# Mutating an antibody Fv against an SCP2 sterol-binding domain

The starting design is an antibody Fv modelled against an SCP2 sterol-binding domain-containing protein from Oceanospirillaceae. Its heavy chain (HC) and light chain (LC) sit over a target strand, the loop that follows it and the neighbouring helices. None of these binders has been made or assayed, so every structure and outcome is a prediction.

Target sequence: MSQDISVQRIFAKLAERFNAENASGLEAVFQFALEDADSFYIDVREQQFSANWGEHKDPDITLLLSEATLAEVVSGELDGMSAFLKGQLRAEGNLMLATRLGKLFR

Starting design: VH: EVQLVESGGGLVQPGGSLRLSCAASGYTFRFLYQNWVRQAPGKGLEWVGWIRFRSGAATYAADFKRRFTFSLDTSKSTAYLQMNSLRAEDTAVYYCAKFPFLTPRDGEDDYVWGQGTLVTVSS VL: DIQMTQSPSSLSASVGDRVTITCSASQDIGFFLNWYQQKPGKAPKVLIYFADILESGVPSRFSGSGSGTDFTLTISSLQPEDFATYYCQQVAVPPYTFGQGTKVEIK

Predicted structure:
Amino acid sequence: MSQDISVQRIFAKLAERFNAENASGLEAVFQFALEDADSFYIDVREQQFSANWGEHKDPDITLLLSEATLAEVVSGELDGMSAFLKGQLRAEGNLMLATRLGKLFR
Amino acid sequence: EVQLVESGGGLVQPGGSLRLSCAASGYTFRFLYQNWVRQAPGKGLEWVGWIRFRSGAATYAADFKRRFTFSLDTSKSTAYLQMNSLRAEDTAVYYCAKFPFLTPRDGEDDYVWGQGTLVTVSS
Amino acid sequence: DIQMTQSPSSLSASVGDRVTITCSASQDIGFFLNWYQQKPGKAPKVLIYFADILESGVPSRFSGSGSGTDFTLTISSLQPEDFATYYCQQVAVPPYTFGQGTKVEIK
């Protein structure tokens, strides 16, 4: 039972809320290193995305956060930049990508 | 306290090779990048690239990726810069540096630079 | 690559003067900009990170401002030990490019 039901719900929410129009011109791999659940990554390109369990070999950005913080950012309840400044979200890599996350998922 | 010490600089002929070392002490290894920055005499700072201690994955500024290779020995807390096919314009002081994760956290907020090691490429 | 342009390239000022150095990015970098001080023969020392956060132990006469593409380093009352070269660096997107530097000389 290594898969977290809450993360599976996040995958379903991502699929439901993905906004292809807001992904125009974006090609990036977002690695999510969750503090309290299994890690996963999403690959956004050609205005589509895939969600994949595990760690990508060369992500454009790695995000360290809790499940709860991820849910708030994806829902738009918490701005990604605000989460970053408050220490709820830590990041390495292309840090400009952290601010795009909420817009990609309405 | 985090400290970085570069070594391996010296005089080398054009076309030659040199390996620089960056020994680290006092590090936590979580999410650690080892950056390399150089400065030609009388010139500004230039980012060469970085290597992630966690994965060994490396990113290079475009001008360096064919001739320069980063590597790690995590058991010695040491990063290496292998420089090949050296040119006169590679003459510089080479620094290794730690840039923290961009959120203030205990022990991870300090910016650390080594003292630098001089590489001179001359006939 | 994001180009960072500092202005001026050099300046002369007297002890007690307010000194202002600017840095412009070729594209939006948010607040992901650092300022460094470098004295001759020494490694750079960070003064300010994230545009406006003062590094521990740095005198309060140093301050930073800006976001997006335009950033400013200010020394409110120049001191003799502030004679140095100052660099900005964007840390938003690799390669983490530097400005060309600003040399501050005391009259």

Numbering runs sequentially along each chain, without an antibody numbering scheme. HC Phe101 lies along the target strand from Arg90 to Glu92, with HC Tyr33 also against Glu92. HC Trp50 and LC residues 92, 93, 94 and 96 meet the target stretch from Gly93 to Met96. LC Phe31, LC Phe32 and HC Leu102 cover a hydrophobic patch formed by target Met81, Phe84, Leu95 and Met96.

Each trial mutates the parent sequence, meaning the best design so far, and is judged against it.

## Trial 1: LC isoleucine 29 to aspartate, LC tyrosine 96 to tryptophan

This pair ranks lower than the parent sequence and is dropped. LC Ile29 only grazes target Met96, while LC Tyr96 hydrogen-bonds to the backbone of target Gly93. Tryptophan lacks the hydroxyl and may not keep that bond, but the mutant cannot be placed reliably enough to tell.

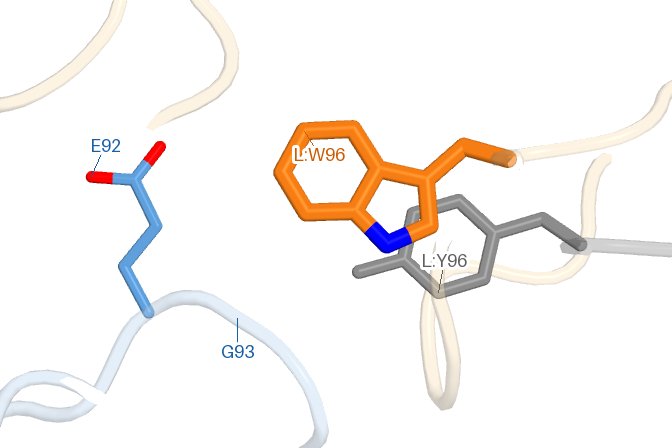
LC tyrosine 96 to tryptophan near target Glu92 and Gly93, with the old side chain gray, the new one orange and the target blue. Each close-up shows one of several predicted models, with close polar atoms joined by dashes; only those that persist from model to model count as bonds in the text.

## Trial 2: HC phenylalanine 31 to isoleucine, LC alanine 92 to proline

The mutations are computed to be unfavorable. HC Phe31 has no steady target contact, but LC Ala92 makes a backbone-to-backbone hydrogen bond with target Leu95. Proline has no amide hydrogen and restricts the backbone, so it could disturb this pairing, although no dependable model of the complex emerges.

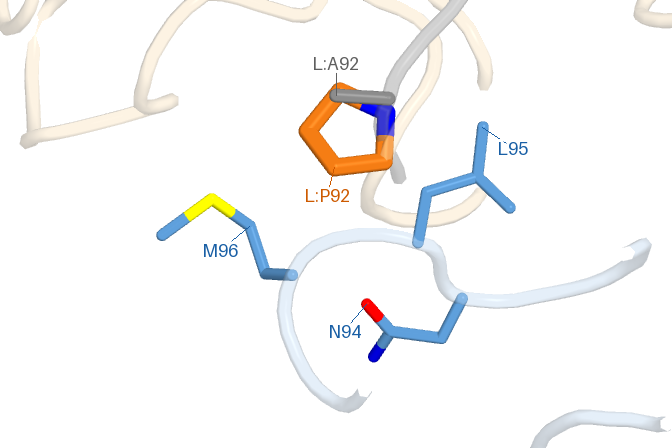
LC alanine 92 to proline, beside target Asn94, Leu95 and Met96.

## Trial 3: HC phenylalanine 101 to threonine, LC tyrosine 96 to arginine

Together these are predicted to strengthen binding greatly, and both enter the parent sequence. LC Arg96 keeps the hydrogen bond to the target Gly93 backbone and adds a salt bridge with target Glu92. HC Thr101 packs against target Leu64 and Glu92, where the ring covered Arg90 through Glu92. HC Leu32 now reaches target Thr62 and Glu92, and HC Arg52 hydrogen-bonds to that threonine.

Covering a carboxylate is costly unless it has a polar partner. Arginine plausibly supplies one while the smaller threonine lets the HC settle closer, but their contributions cannot be separated.

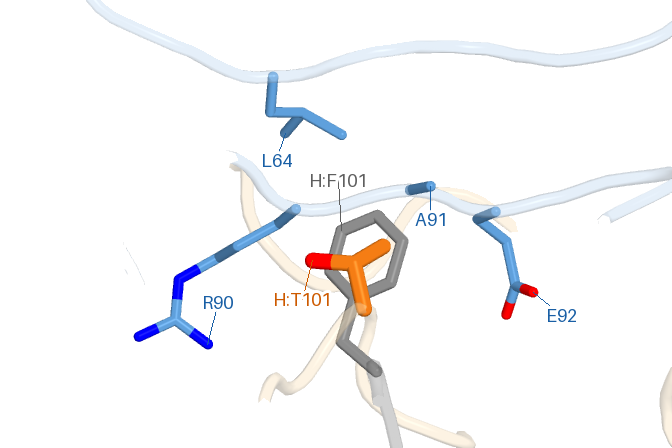
HC phenylalanine 101 to threonine, with target Leu64, Arg90, Ala91 and Glu92.

## Trial 4: HC threonine 101 to leucine, HC threonine 103 to tyrosine

The variant scores about level with the parent sequence and is not kept. HC Leu101 retains the contacts with target Leu64 and Glu92 and adds Arg90. HC Tyr103 trades threonine's hydrogen bond to the target Gly87 backbone for packing against Phe84 and Leu85. HC Arg105 gains a salt bridge to target Glu35 but nears the like-charged target Arg90, which loses its bridge to HC Asp106. Gains and losses may cancel.

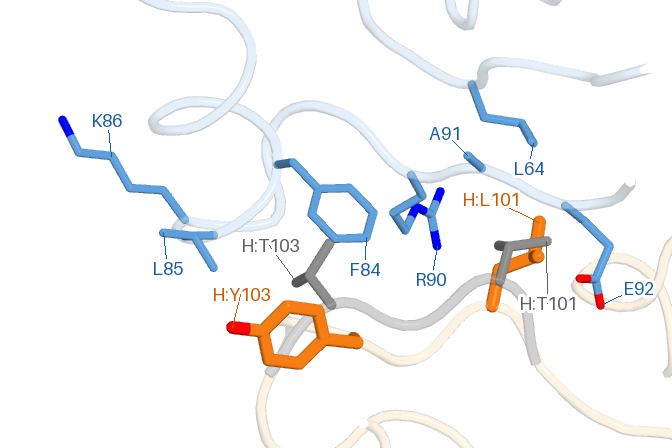
HC threonine 101 to leucine and threonine 103 to tyrosine, with target Leu64, Phe84, Leu85 and Glu92.

## Trial 5: HC arginine 52 to asparagine, LC valine 91 to isoleucine

This design ranks far lower. HC Arg52 rests on target Pro59 and hydrogen-bonds to Thr62, which the shorter asparagine hardly reaches. LC position 91 makes little contact in either form. Lost reach is a likely cause, though contacts with target Glu55, Phe84 and Arg90 also disappear elsewhere.

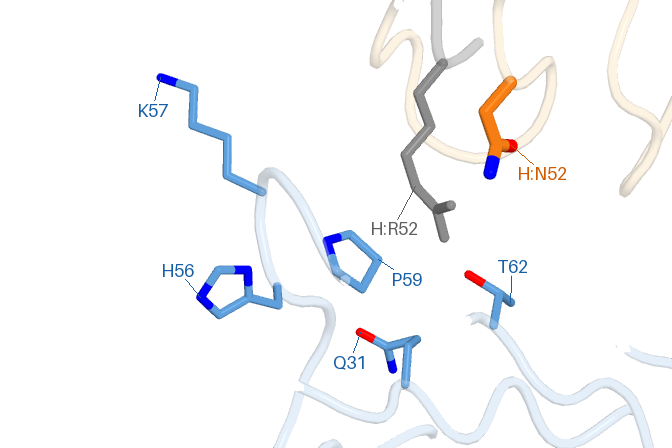
HC arginine 52 to asparagine, near target Pro59 and Thr62.

## Trial 6: HC threonine 101 to leucine, LC proline 94 to phenylalanine

The pair is predicted to destabilize the complex severely, leaving no trustworthy binding geometry. HC Leu101 is tolerated in trial 4, so suspicion falls on replacing LC Pro94, which fits against target Gly93 and Asn94. A large aromatic ring might crowd that loop or alter the shape of the antibody's own.

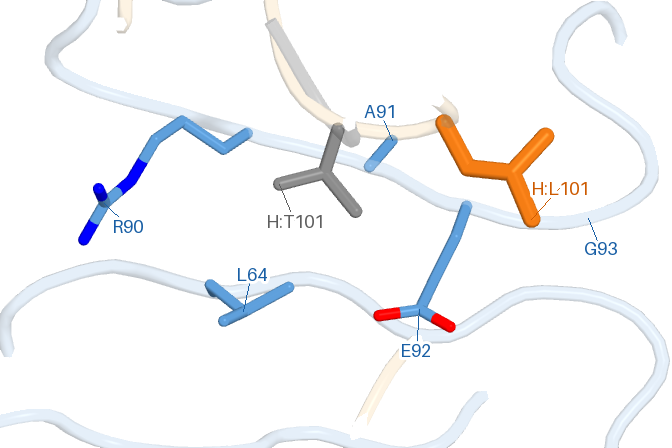
HC threonine 101 to leucine, among target Leu64, Arg90 and Glu92.

## Trial 7: LC phenylalanine 32 to tryptophan, LC alanine 92 to methionine

The mutant scores below the parent sequence. LC Trp32 keeps target Leu95 but exchanges Met96 for Phe84, while LC Met92 simply preserves alanine's contacts. Other contacts with target Gly87, Arg90 and Asn94 are lost, suggesting that the added bulk shifts the fit.

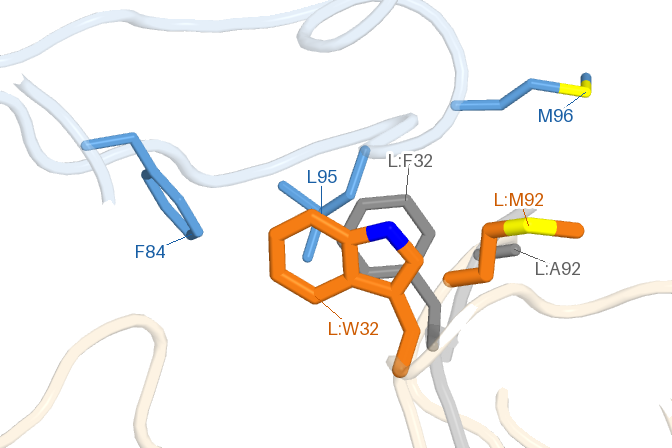
LC phenylalanine 32 to tryptophan and alanine 92 to methionine, with target Phe84, Leu95 and Met96.

## Trial 8: HC proline 100 to alanine, LC phenylalanine 50 to tyrosine

Predicted binding is essentially unchanged, so the parent sequence stays. HC position 100 only brushes target Glu92 either way, and LC Tyr50 loses phenylalanine's contact with target Phe84. New packing between HC Ala57 and target Lys57 may help offset that.

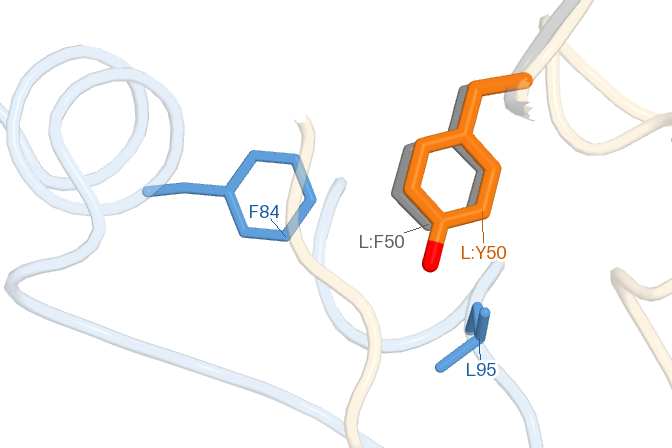
LC phenylalanine 50 to tyrosine, near target Phe84 and Leu95.

## Trial 9: HC threonine 101 to leucine, HC arginine 105 to proline

This variant ranks about the same and is set aside. HC Leu101 touches target Leu64 and Glu92 as threonine does, while HC Pro105 gives up arginine's contact with target Leu85. The salt bridge from HC Asp106 to target Arg90 again vanishes without a net penalty, so it appears dispensable.

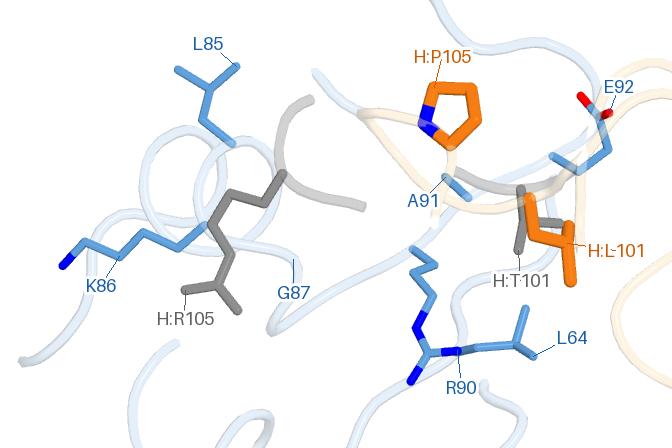
HC threonine 101 to leucine and arginine 105 to proline, with target Leu64, Leu85 and Glu92.

## Trial 10: HC phenylalanine 29 to leucine, HC threonine 103 to serine

The mutations are computed to be neutral, and neither is retained. HC position 29 makes no lasting target contact. HC Ser103 keeps a hydroxyl and the hydrogen bond to the target Gly87 backbone, and adds one to the Phe84 backbone. An extra hydrogen bond may bring little when it only replaces one to water.

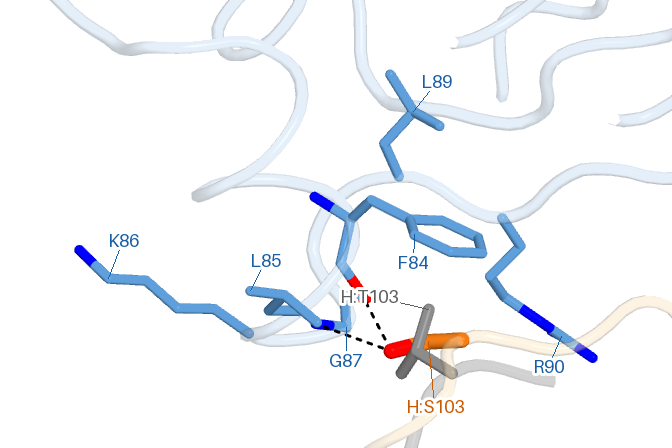
HC threonine 103 to serine, beside target Phe84, Gly87 and Arg90.

## Trial 11: HC arginine 52 to lysine, HC serine 55 to glutamate

These mutations are predicted to weaken binding sharply. HC Lys52 forms a salt bridge with target Asp58 and bonds to the Pro59 backbone, but abandons Thr62. HC Glu55 lies against target Pro59, losing serine's hydrogen bond to the target Lys57 backbone. The original hydrogen bonds may matter more than the new ion pair, and glutamate brings negative charge toward an already acidic loop.

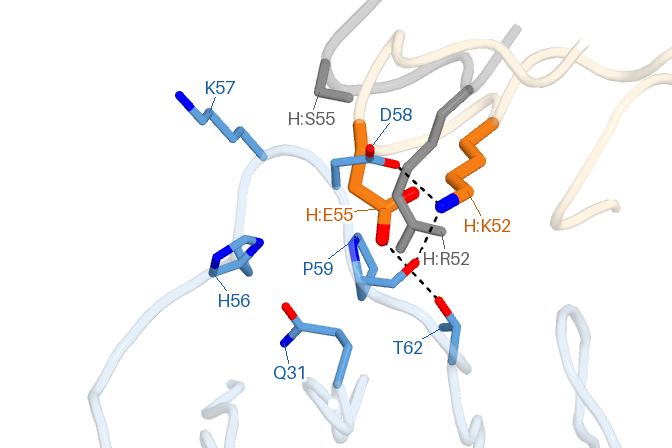
HC arginine 52 to lysine and serine 55 to glutamate, with target Lys57, Asp58, Pro59 and Thr62.

## Trial 12: HC threonine 103 to isoleucine, LC alanine 92 to serine

The combination is computed to be unfavorable. HC Ile103 touches target Leu85 but loses the Gly87 hydrogen bond and Arg90 packing. LC Ser92 keeps alanine's contacts while placing a polar group by target Met96. Either could be responsible, though trial 4 loses the same hydrogen bond at no net cost.

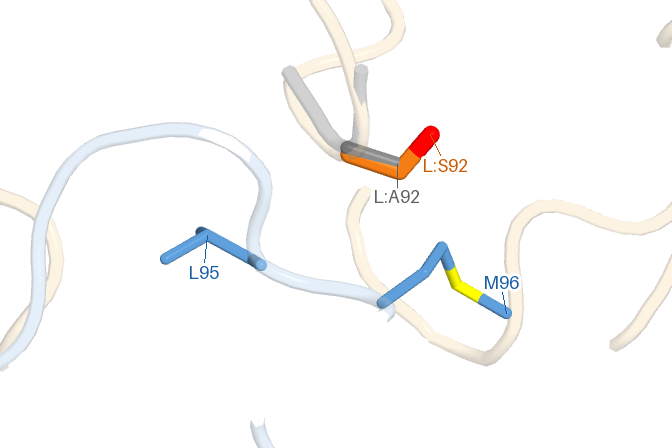
LC alanine 92 to serine, next to target Leu95 and Met96.

## Trial 13: HC serine 55 to alanine, HC leucine 102 to valine

The design scores far below the parent sequence. HC Ala55 still touches target Lys57 but has no hydroxyl to bond to its backbone. HC Val102 loses leucine's faint contacts with target Phe84 and Arg90, and LC Arg96 lets go of target Gly93. As in trial 11, removing HC Ser55 accompanies a large drop, which hints that its hydrogen bond matters.

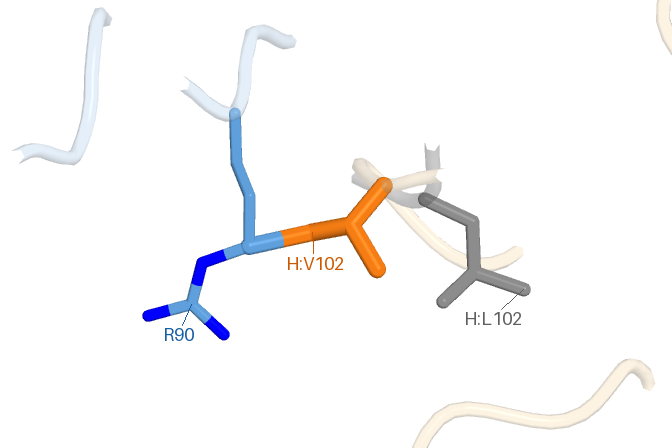
HC leucine 102 to valine, near target Arg90.

## Trial 14: LC proline 94 to leucine, LC arginine 96 to alanine

This pair is predicted to destabilize the complex greatly, and the mutant's placement is uncertain. Alanine cannot reproduce the bonds from LC Arg96 to target Glu92 and Gly93. LC Pro94 is also replaced, as in trial 6, so both losses may contribute.

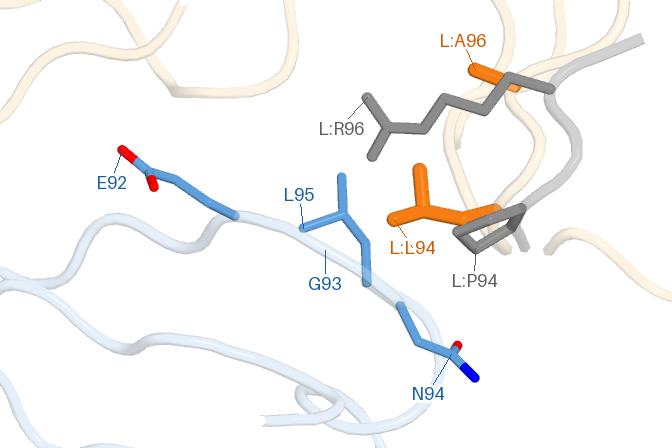
LC proline 94 to leucine and arginine 96 to alanine, along target Glu92 to Leu95.

## Trial 15: HC arginine 30 to glutamine, HC leucine 102 to glutamine

The ranking hardly moves, and the parent sequence stands. HC Gln30 removes a positive charge near target Arg90, and HC Gln102 packs against that arginine. Any relief of repulsion may be offset by contacts lost at target Glu55, Gly87 and Arg90.

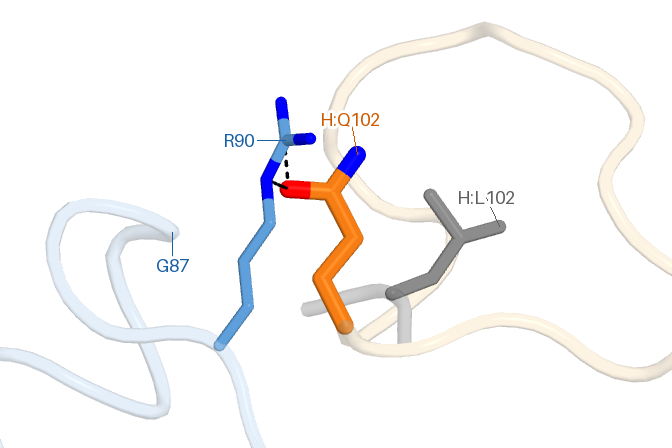
HC leucine 102 to glutamine, with target Gly87 and Arg90.

## Trial 16: HC threonine 103 to tyrosine, HC proline 104 to valine

This variant ranks higher and becomes the parent sequence. HC Tyr103 leaves target Gly87 and Arg90 for the hydrophobic Phe84 and Leu85. HC Val104 covers target Lys86 and Gly87, where proline touched Leu85. HC Thr101 gains a backbone-to-backbone hydrogen bond with target Ala91, although the HC Asp106 salt bridge is lost.

The same tyrosine brings no net gain alongside HC Leu101 in trial 4. Its neighbours may therefore matter, with removal of the proline perhaps freeing the loop to lie along the strand.

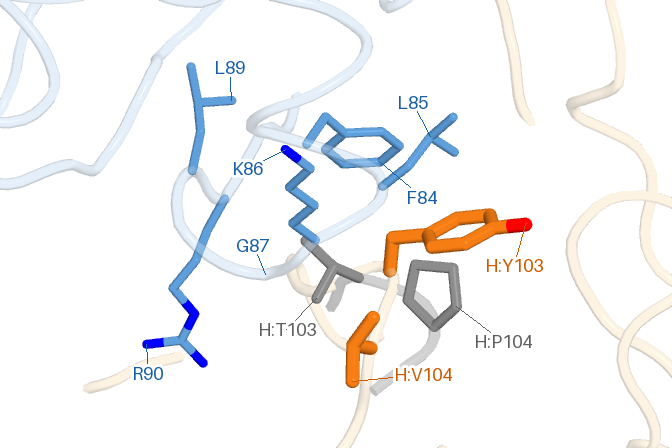
HC threonine 103 to tyrosine and proline 104 to valine, along target Phe84 to Gly87.

## Trial 17: HC tyrosine 33 to arginine, HC alanine 57 to valine

The mutations are predicted to weaken binding and are discarded. HC Val57 keeps alanine's contacts with target Lys57 and Asp58. HC Arg33 adds a salt bridge to target Glu92, where tyrosine only packed, but LC Arg96 loses its own bridge and HC Thr101 its contact there. The two arginines probably compete for one carboxylate.

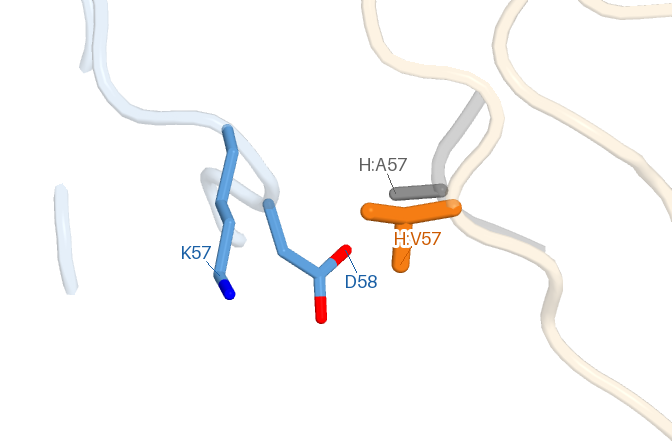
HC alanine 57 to valine, beside target Lys57 and Asp58.

## The final design

The best design comes from trial 16 and ranks far higher than the start. It carries HC phenylalanine 101 to threonine, HC threonine 103 to tyrosine, HC proline 104 to valine and LC tyrosine 96 to arginine.

Final sequence: VH: EVQLVESGGGLVQPGGSLRLSCAASGYTFRFLYQNWVRQAPGKGLEWVGWIRFRSGAATYAADFKRRFTFSLDTSKSTAYLQMNSLRAEDTAVYYCAKFPTLYVRDGEDDYVWGQGTLVTVSS VL: DIQMTQSPSSLSASVGDRVTITCSASQDIGFFLNWYQQKPGKAPKVLIYFADILESGVPSRFSGSGSGTDFTLTISSLQPEDFATYYCQQVAVPPRTFGQGTKVEIK

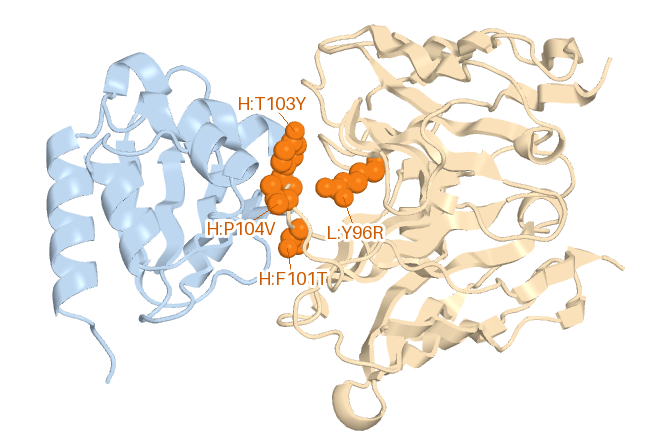
The final complex, with the target pale blue, the binder pale orange and side chains that differ from the start as orange spheres.

## What this target wants from a binder

Because the mutations come in pairs, preferences at single positions are inferences. The predictions favor one positive partner for target Glu92, supplied by LC Arg96, with HC Tyr33 and a modestly sized residue such as HC Thr101 packed alongside. On the target's hydrophobic patch they favor aromatic cover from LC Phe31, LC Phe32 and HC Tyr103, the last paired with HC Val104. Toward target Thr62 and the Lys57 backbone, they favor the long reach of HC Arg52 and the small hydroxyl side chain of HC Ser55.

Along target Gly93 to Met96, the predictions favor keeping the compact LC Ala92 and Pro94. They argue against added bulk there, proline at the backbone-bonded LC position 92, loss of the hydrogen bonds from HC positions 52 and 55, and a second arginine competing for target Glu92.